# Engineering a minibinder against the FAD assembly factor SdhE

The binder covers a mostly helical surface of SdhE, an FAD assembly factor from Alphaproteobacteria. Here leucines, a glycine and a phenylalanine lie among acidic and amide side chains, beside the C-terminal tail.

Target sequence: MDPRRKRLLFRANHMGMQETDLLLGGFANAFMADMSETLVDQFEALLKEGDNDLLNWITGKQEPPAALDNDLMKRLRAFKDNNLKP

Starting binder, 70 residues: PSPTERKIYLLAKLANYYVNEDPKKGREIAKYGAKVAKKAVKELKKKGLPAEKVEFRFRFFRYLERKKSQ

Co-folded model of the target and the binder:
Amino acid sequence: MDPRRKRLLFRANHMGMQETDLLLGGFANAFMADMSETLVDQFEALLKEGDNDLLNWITGKQEPPAALDNDLMKRLRAFKDNNLKP
Amino acid sequence: PSPTERKIYLLAKLANYYVNEDPKKGREIAKYGAKVAKKAVKELKKKGLPAEKVEFRFRFFRYLERKKSQ
């Protein structure tokens, strides 16, 4: 795994909220090595947002901004729904 | 957070770290973490306290137990 992806994996596992770092860290641990450069760019852009906003978008409590309503967001919601639903 | 809730969070982080590095160890930690989290959910609900964070961590441990090592 290249240095950029290693840094993003580290950031995903050290988010500000405990639920957010487990969700994004779990997703990144599963997929980071195999994501396209476009998906990695989208993931990096997502990590710049606030943790509470991220959680609300992923759970569907709020709609994401159009710029973040992308393929990465769809994959992240699918990861949650397929693996972490009640 | 309580000492038990802190322990459960740290177990989740540890299990998640090992899931790719040493999958057998990761699953063992997740199994133990799920056991501790299940007991903690029961205790919180008995006291009428919010259990949602610990329930999420329980589901995360169960996910890590199921995760393929390939």

On binder helix 1, Tyr9, Ala12, Lys13 and Asn16 meet the target between its Asn13 and Asn29. On helix 3, Phe56, Phe60 and Tyr63 cover target Leu22, Gly26, Phe79 and Leu84, with lysines and arginines alongside. All structures and binding outcomes here come from computed models of the interface, not from measurement.

## Mutant 1: F60I

Predicted affinity is compromised by F60I. Binder Phe60, on helix 3, rests against target Leu22, Gly26 and Leu84, whereas the mutant cannot be placed reliably. Glycine leaves room for a broad ring, which isoleucine may fill less well. The starting design stays.

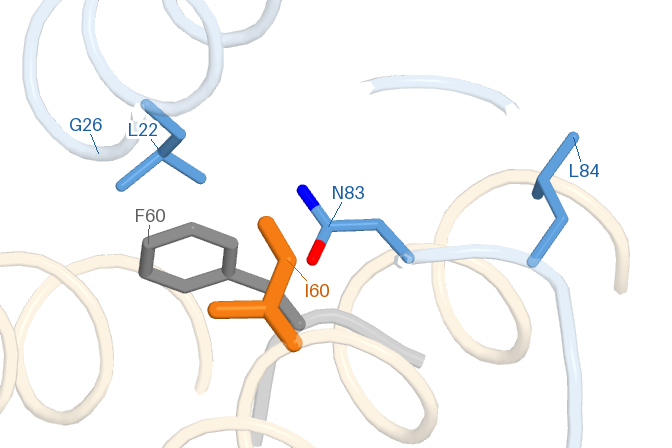
F60I, with the old side chain in gray, the new in orange, and target Leu22, Gly26, Asn83 and Leu84 in blue. These views use one predicted model apiece and draw its polar contacts as dashes; only those that persist from model to model count as bonds in the text.

## Mutant 2: Y63L

Modelled against the target, Y63L gives a loss in affinity. Binder Tyr63, one turn along helix 3, lies against target Phe79, Asn83 and Leu84. Leucine is hydrophobic but shorter, and no convincing complex emerges, so tyrosine is kept.

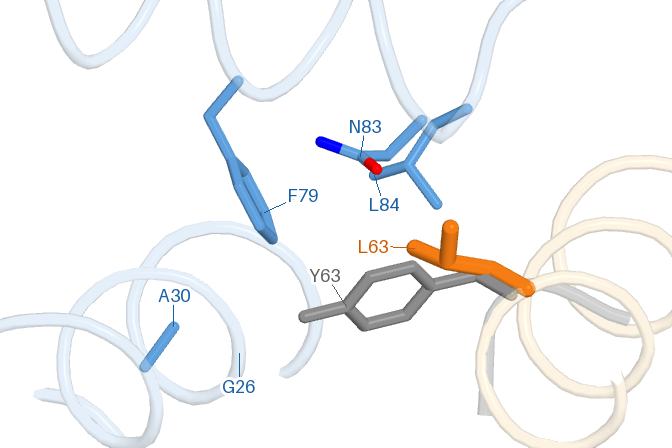
Y63L laid onto the earlier design's pose, near target Phe79, Asn83 and Leu84.

## Mutant 3: K67R

Introduced into this binder, K67R improves predicted binding. Lys67, in the binder's terminal loop, touches target Ala30; arginine instead hydrogen-bonds to the backbone of target Asn29. Its longer reach and additional donors plausibly allow this bond. K67R is carried forward.

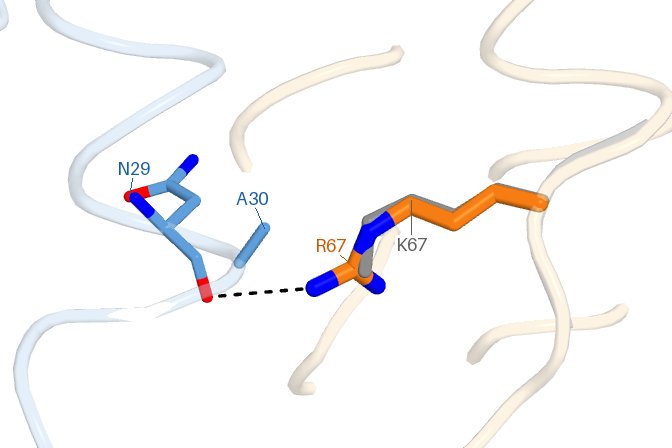
K67R beside target Asn29 and Ala30.

## Mutant 4: Y63M

The computed effect of Y63M is strongly unfavorable relative to the best design so far. Without the ring against target Phe79, Asn83 and Leu84, the binder has no dependable placement. Flexible methionine seems a poor substitute for a flat, rigid surface and is dropped.

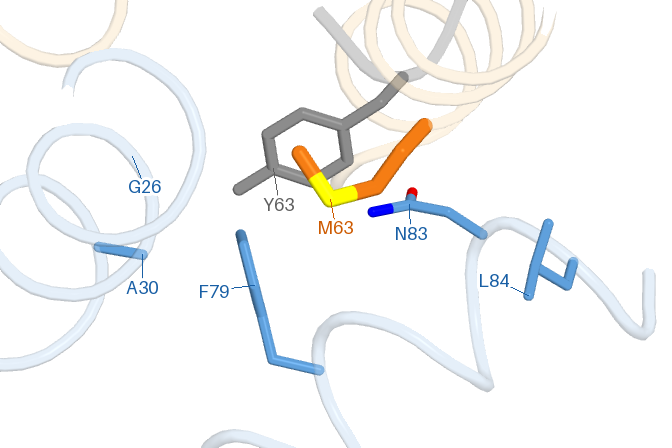
Y63M with target Phe79, Asn83 and Leu84.

## Mutant 5: F56K and R59Y

For F56K with R59Y, the prediction is highly unfavorable. On binder helix 3, Phe56 contacts target Glu19, Leu22 and Leu84, while the binder's Arg59 bonds to the target's Leu84 backbone and touches its Pro86. The discarded mutant yields no trustworthy complex. Burying lysine among leucines could be costly, but the two effects cannot be separated.

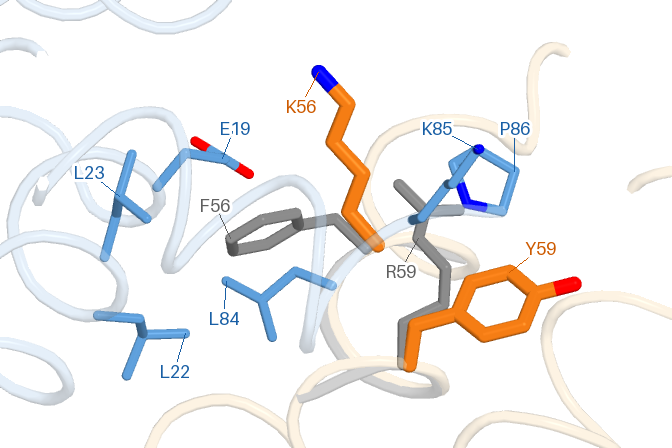
F56K and R59Y laid onto the earlier design's pose, near target Glu19, Leu22, Leu84 and Pro86.

## Mutant 6: Y9N and Y63V

Following Y9N and Y63V, predicted binding is greatly impaired. Binder Tyr9 lies against target Gln18 and Leu22 and hydrogen-bonds to target Asp21. Shrinking it along with binder Tyr63 removes a ring from each contacting helix and leaves the binding mode uncertain. Either change could be responsible, and neither is kept.

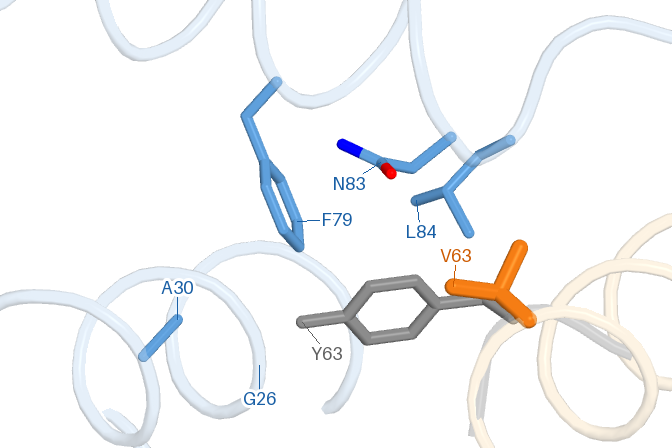
Y63V laid onto the earlier design's pose, near target Phe79, Asn83 and Leu84.

## Mutant 7: F60V

Expected affinity is severely compromised by F60V. Valine is probably too short to span target Leu22, Gly26 and Leu84 as phenylalanine does, although the mutant's contacts cannot be assigned reliably. Phenylalanine stays.

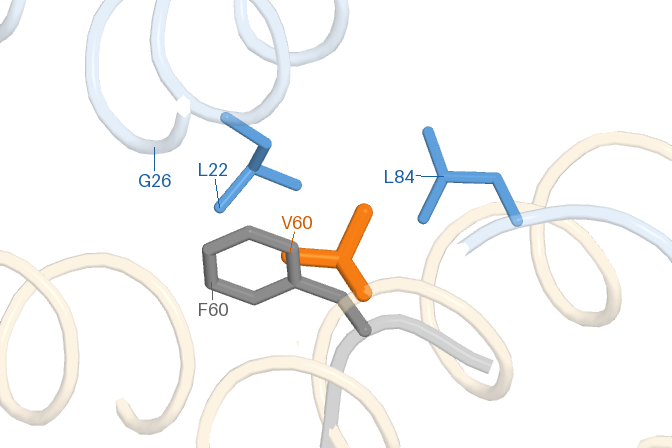
F60V with target Leu22, Gly26 and Leu84.

## Mutant 8: F60I

Modelled again, now alongside K67R, F60I gives a large loss in affinity. No credible arrangement replaces the ring's contacts with target Leu22, Gly26 and Leu84. Binder Arg67 evidently does not compensate, and F60I is set aside.

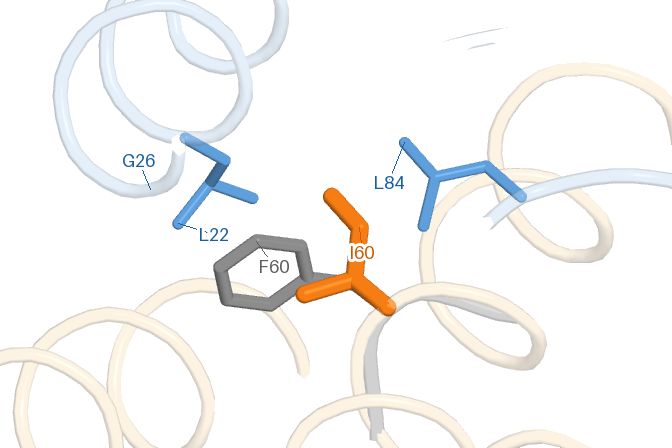
F60I facing target Leu22, Gly26 and Leu84.

## Mutant 9: Y9N

Introduced alone, Y9N impairs predicted binding. Asparagine touches target Met17 but gives up tyrosine's contacts with target Gln18, Asp21 and Leu22, presumably for lack of reach. Binder Arg59 gains packing against target Leu84 and Lys85, apparently too little to make up the difference. Tyrosine is retained.

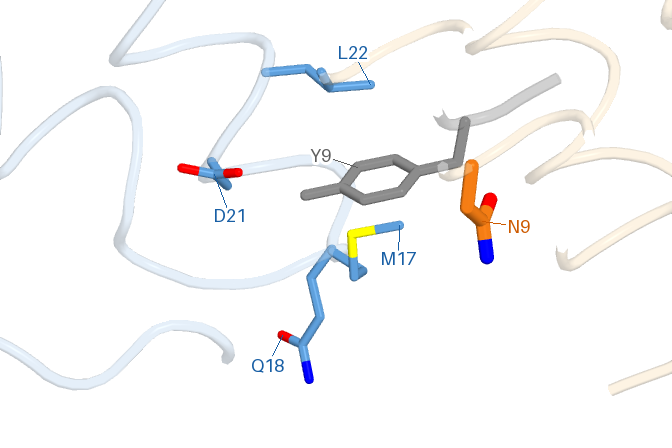
Y9N among target Met17, Gln18, Asp21 and Leu22.

## Mutant 10: Y63F

The computed effect of Y63F is unfavorable. The ring still meets target Phe79 and Asn83 but loses Leu84. Nearby, binder Phe56 leaves target Glu19, while binder Arg57 and Arg59 gain contacts with target leucines. Tyrosine stays; its hydroxyl may help seat the helix, though no hydrogen bond to the target is seen.

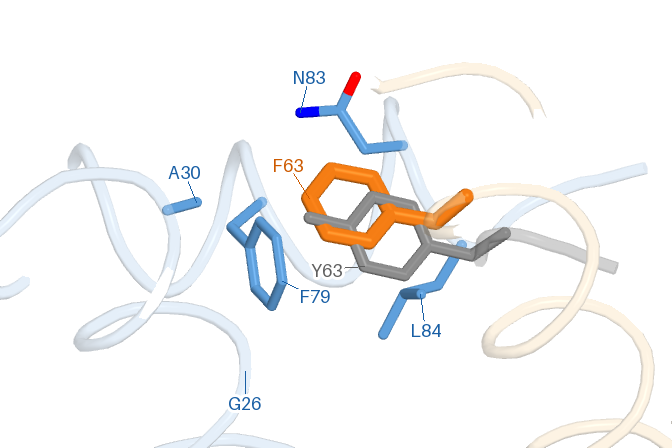
Y63F beside target Phe79, Asn83 and Leu84.

## Mutant 11: A12V

For A12V, the predicted effect on binding is unfavorable. Both side chains touch target Leu22 from helix 1. With valine, however, binder Tyr9 loses its bond to target Asp21 and its contact with that leucine, and binder Asn16 loses its backbone bond to target Asn29. The added bulk probably displaces the helix, and alanine stays.

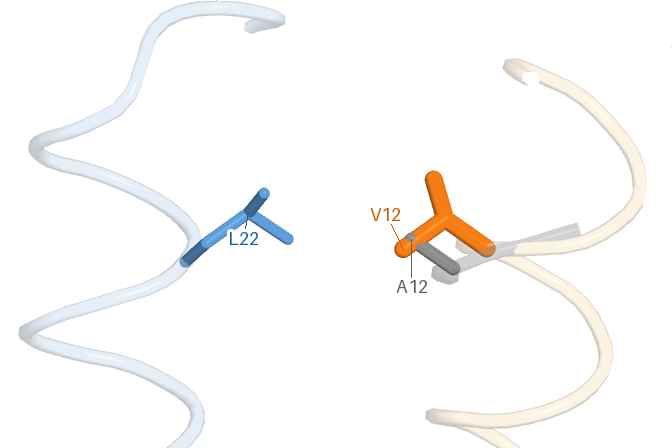
A12V against target Leu22.

## Mutant 12: F56V

Following F56V, modelled binding is severely impaired. Phenylalanine bridges target Glu19, Leu22 and Leu84, while the rejected valine mutant finds no well-defined position. Hydrophobicity without sufficient size appears inadequate here.

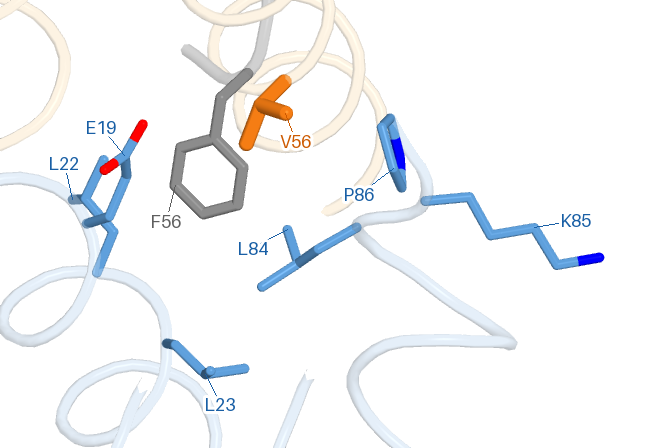
F56V with target Glu19, Leu22 and Leu84.

## Mutant 13: R57F

Predicted affinity is greatly improved by R57F. Binder Arg57, on helix 3, hydrogen-bonds to target Gln18 and forms a salt bridge with target Glu19. Phenylalanine instead packs against target Gln18 and Leu22. Binder Lys53 takes over the bond to that glutamine, and binder Arg59 settles against target Leu84 and Lys85.

Exposed polar pairs compete with water, so burying a ring may be worth more than the salt bridge. R57F joins K67R in the best design so far.

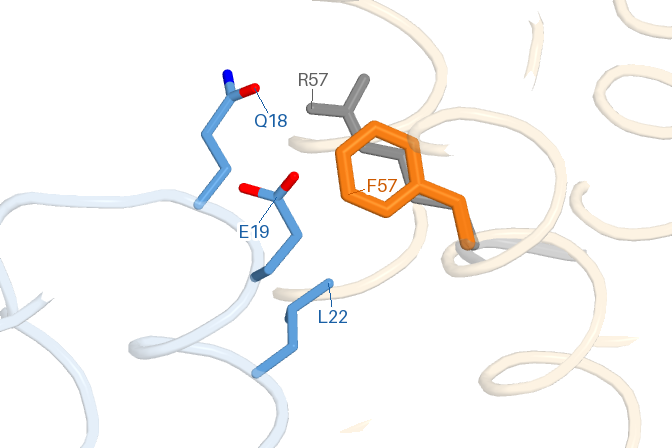
R57F beside target Gln18, Glu19 and Leu22.

## Mutant 14: L49K and F60I

Modelled together, L49K and F60I give essentially no change in affinity. Binder loop position 49 has no lasting target contact with either side chain. Binder Ile60 keeps target Leu22 and Leu84 but loses Gly26, and binder Lys53 adds packing against target Gln18. The binder's new Phe57 may make isoleucine tolerable, although L49K could also contribute. Neither mutation is adopted.

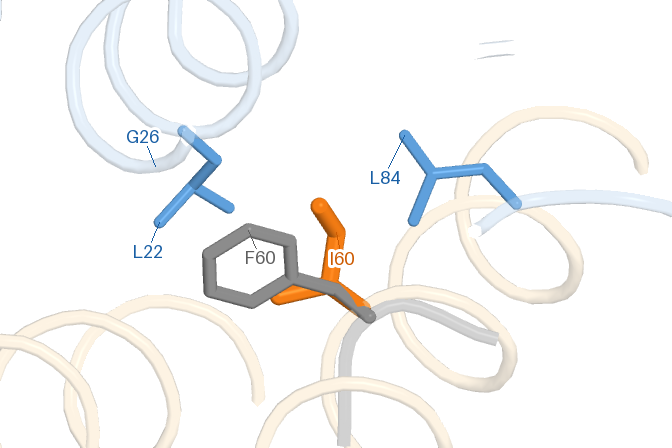
F60I near target Leu22, Gly26 and Leu84.

## Mutant 15: F61L and L64V

Introduced together, F61L and L64V improve predicted binding. Neither helix 3 position steadily touches the target, before or after. Binder Arg62 gains a bond to the backbone of target Lys85, while binder Arg59 and Arg67 lose theirs to target Leu84 and Asn29. These contacts do not clearly explain the gain; repacking within the binder is one possibility. Both mutations are carried forward.

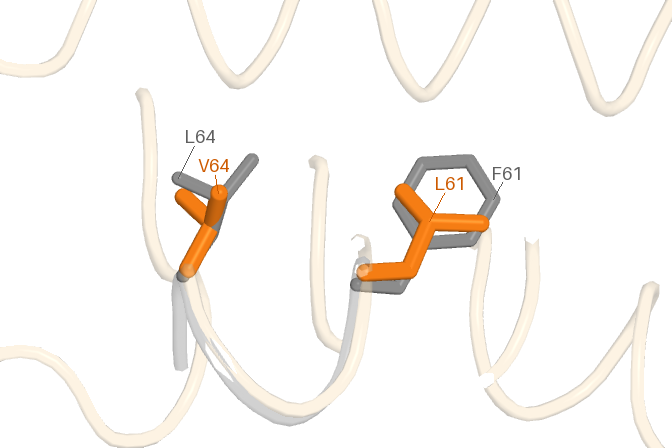
F61L and L64V, with no target residue close enough to be drawn.

## Mutant 16: F56Y

The computed effect of F56Y is unfavorable. Tyrosine preserves the contacts with target Glu19, Leu22 and Leu84 and adds a bond to the glutamate's backbone, but binder Tyr63 loses target Leu84. Accommodating the hydroxyl may cost more than its bond returns, and phenylalanine stays.

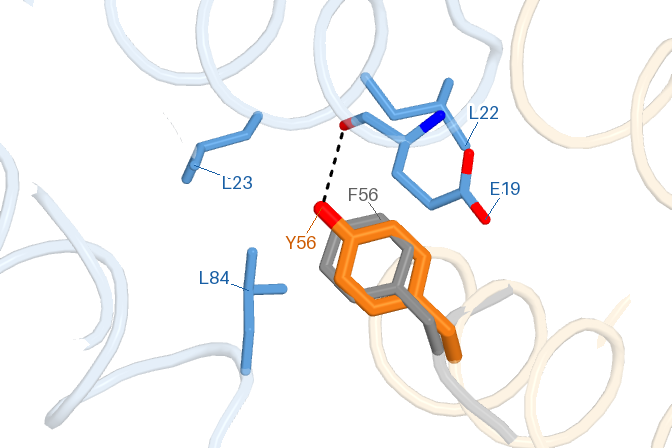
F56Y among target Glu19, Leu22, Leu23 and Leu84.

## Mutant 17: K13Y and N20T

For K13Y with N20T, the prediction is strongly unfavorable. Replacing binder Lys13 on helix 1 preserves the bond to the backbone of target Asn13 and adds one to target His14, but sacrifices the salt bridge with target Asp21 and packing against target Leu22. Binder Tyr9 also stops packing against that aspartate.

In the binder's following loop, Asn20 bonds to the backbone of target Asn29, a residue that threonine only grazes. Losses at either site could matter, and both mutations are dropped.

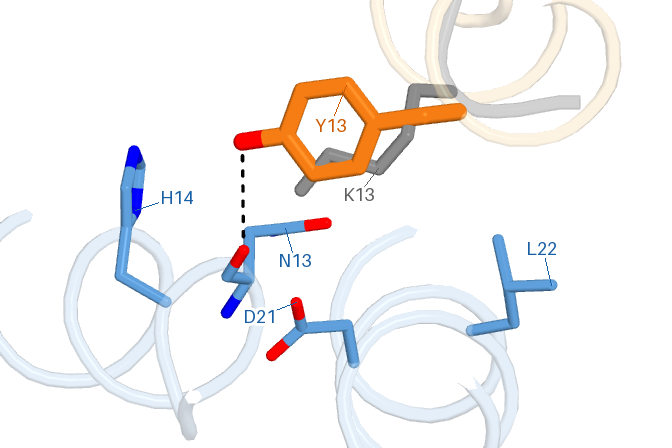
K13Y with target Asn13, His14, Asp21 and Leu22.

## Mutant 18: E21I and F57R

Following E21I and F57R, predicted binding is greatly impaired. Binder loop position 21 makes no persistent target contact in either form. Restoring binder Arg57 trades packing against target Gln18 and Leu22 for a bond to the glutamine, while binder Lys53 loses its own. Mutant 13 suggests that the reversal is the main cause, though E21I is not tested alone. Neither is kept.

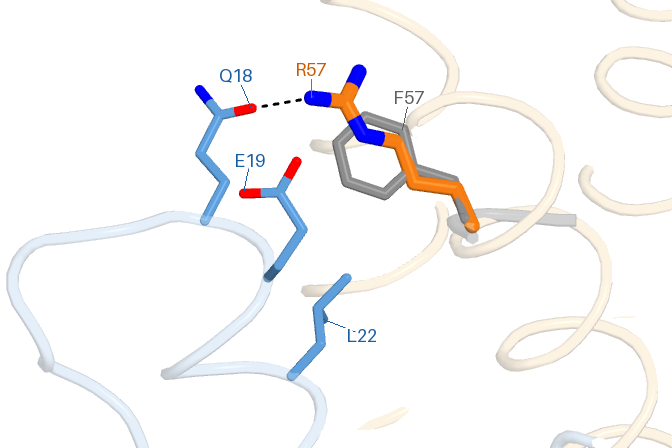
F57R beside target Gln18, Glu19 and Leu22.

## Mutant 19: F57M and R59E

Expected affinity is compromised by F57M with R59E. Methionine loses target Gln18 and only brushes target Leu22. Glutamate retains arginine's packing along target Leu84, Lys85 and Pro86, but binder Arg62 loses its bond to that tail, and binder Tyr9 its packing against target Asp21. Poorer coverage, charge reversal or both may be responsible, and the pair is discarded.

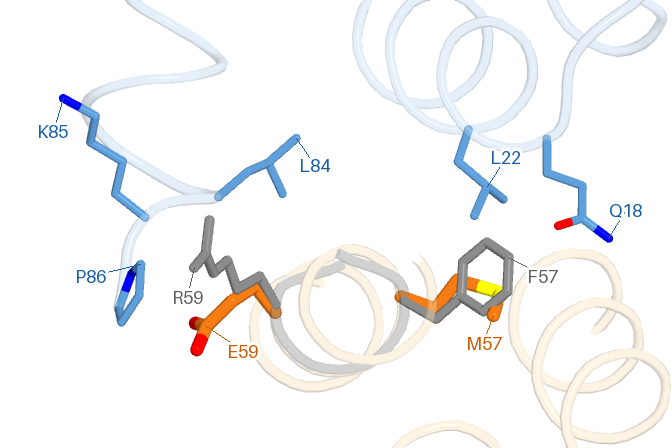
F57M and R59E with target Gln18, Leu22, Leu84, Lys85 and Pro86.

## The resulting design

The best design overall is mutant 15, carrying R57F, F61L, L64V and K67R. Its interface is modelled with confidence, and it is predicted to bind far better than the starting binder.

Final sequence: PSPTERKIYLLAKLANYYVNEDPKKGREIAKYGAKVAKKAVKELKKKGLPAEKVEFFFRFLRYVERRKSQ

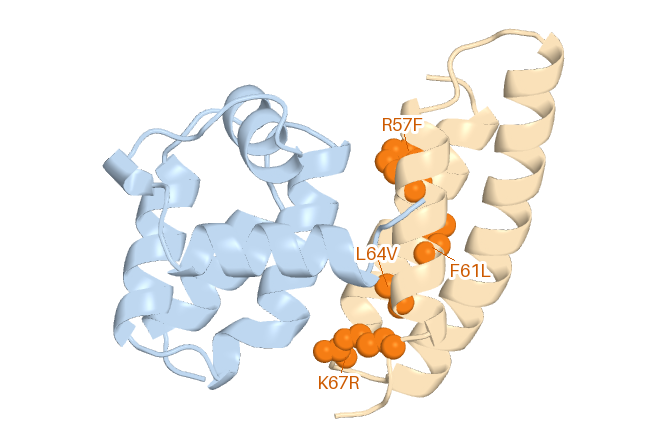
The whole final complex, with the target in pale blue, the binder in pale orange and the side chains changed from the start as orange spheres.

## What SdhE asks of a binder

The predictions favor an aromatic face on binder helix 3, covering target Leu22, Leu84 and their neighbors: phenylalanine at 56, 57 and 60, and tyrosine at 63. Isoleucine at 60 is tolerated only in the mutant that also has Phe57 and Lys49. Binder Arg59 and Arg62 engage the target's tail. Away from the interface, binder Leu61 and Val64 are favored as a pair, and Arg67 helps when introduced, although its bond does not persist.

On binder helix 1, the models favor Tyr9 and Lys13 around target Asp21, with a small alanine at binder position 12. Binder Asn16 and Asn20 supply hydrogen bonds to target Asn29.

The predictions argue against shrinking the binder's rings at 9, 56 and 63, adding bulk at 12, adding a hydroxyl at 56 or removing the one at 63, and exchanging the aromatic packing at 57 for arginine's polar contacts.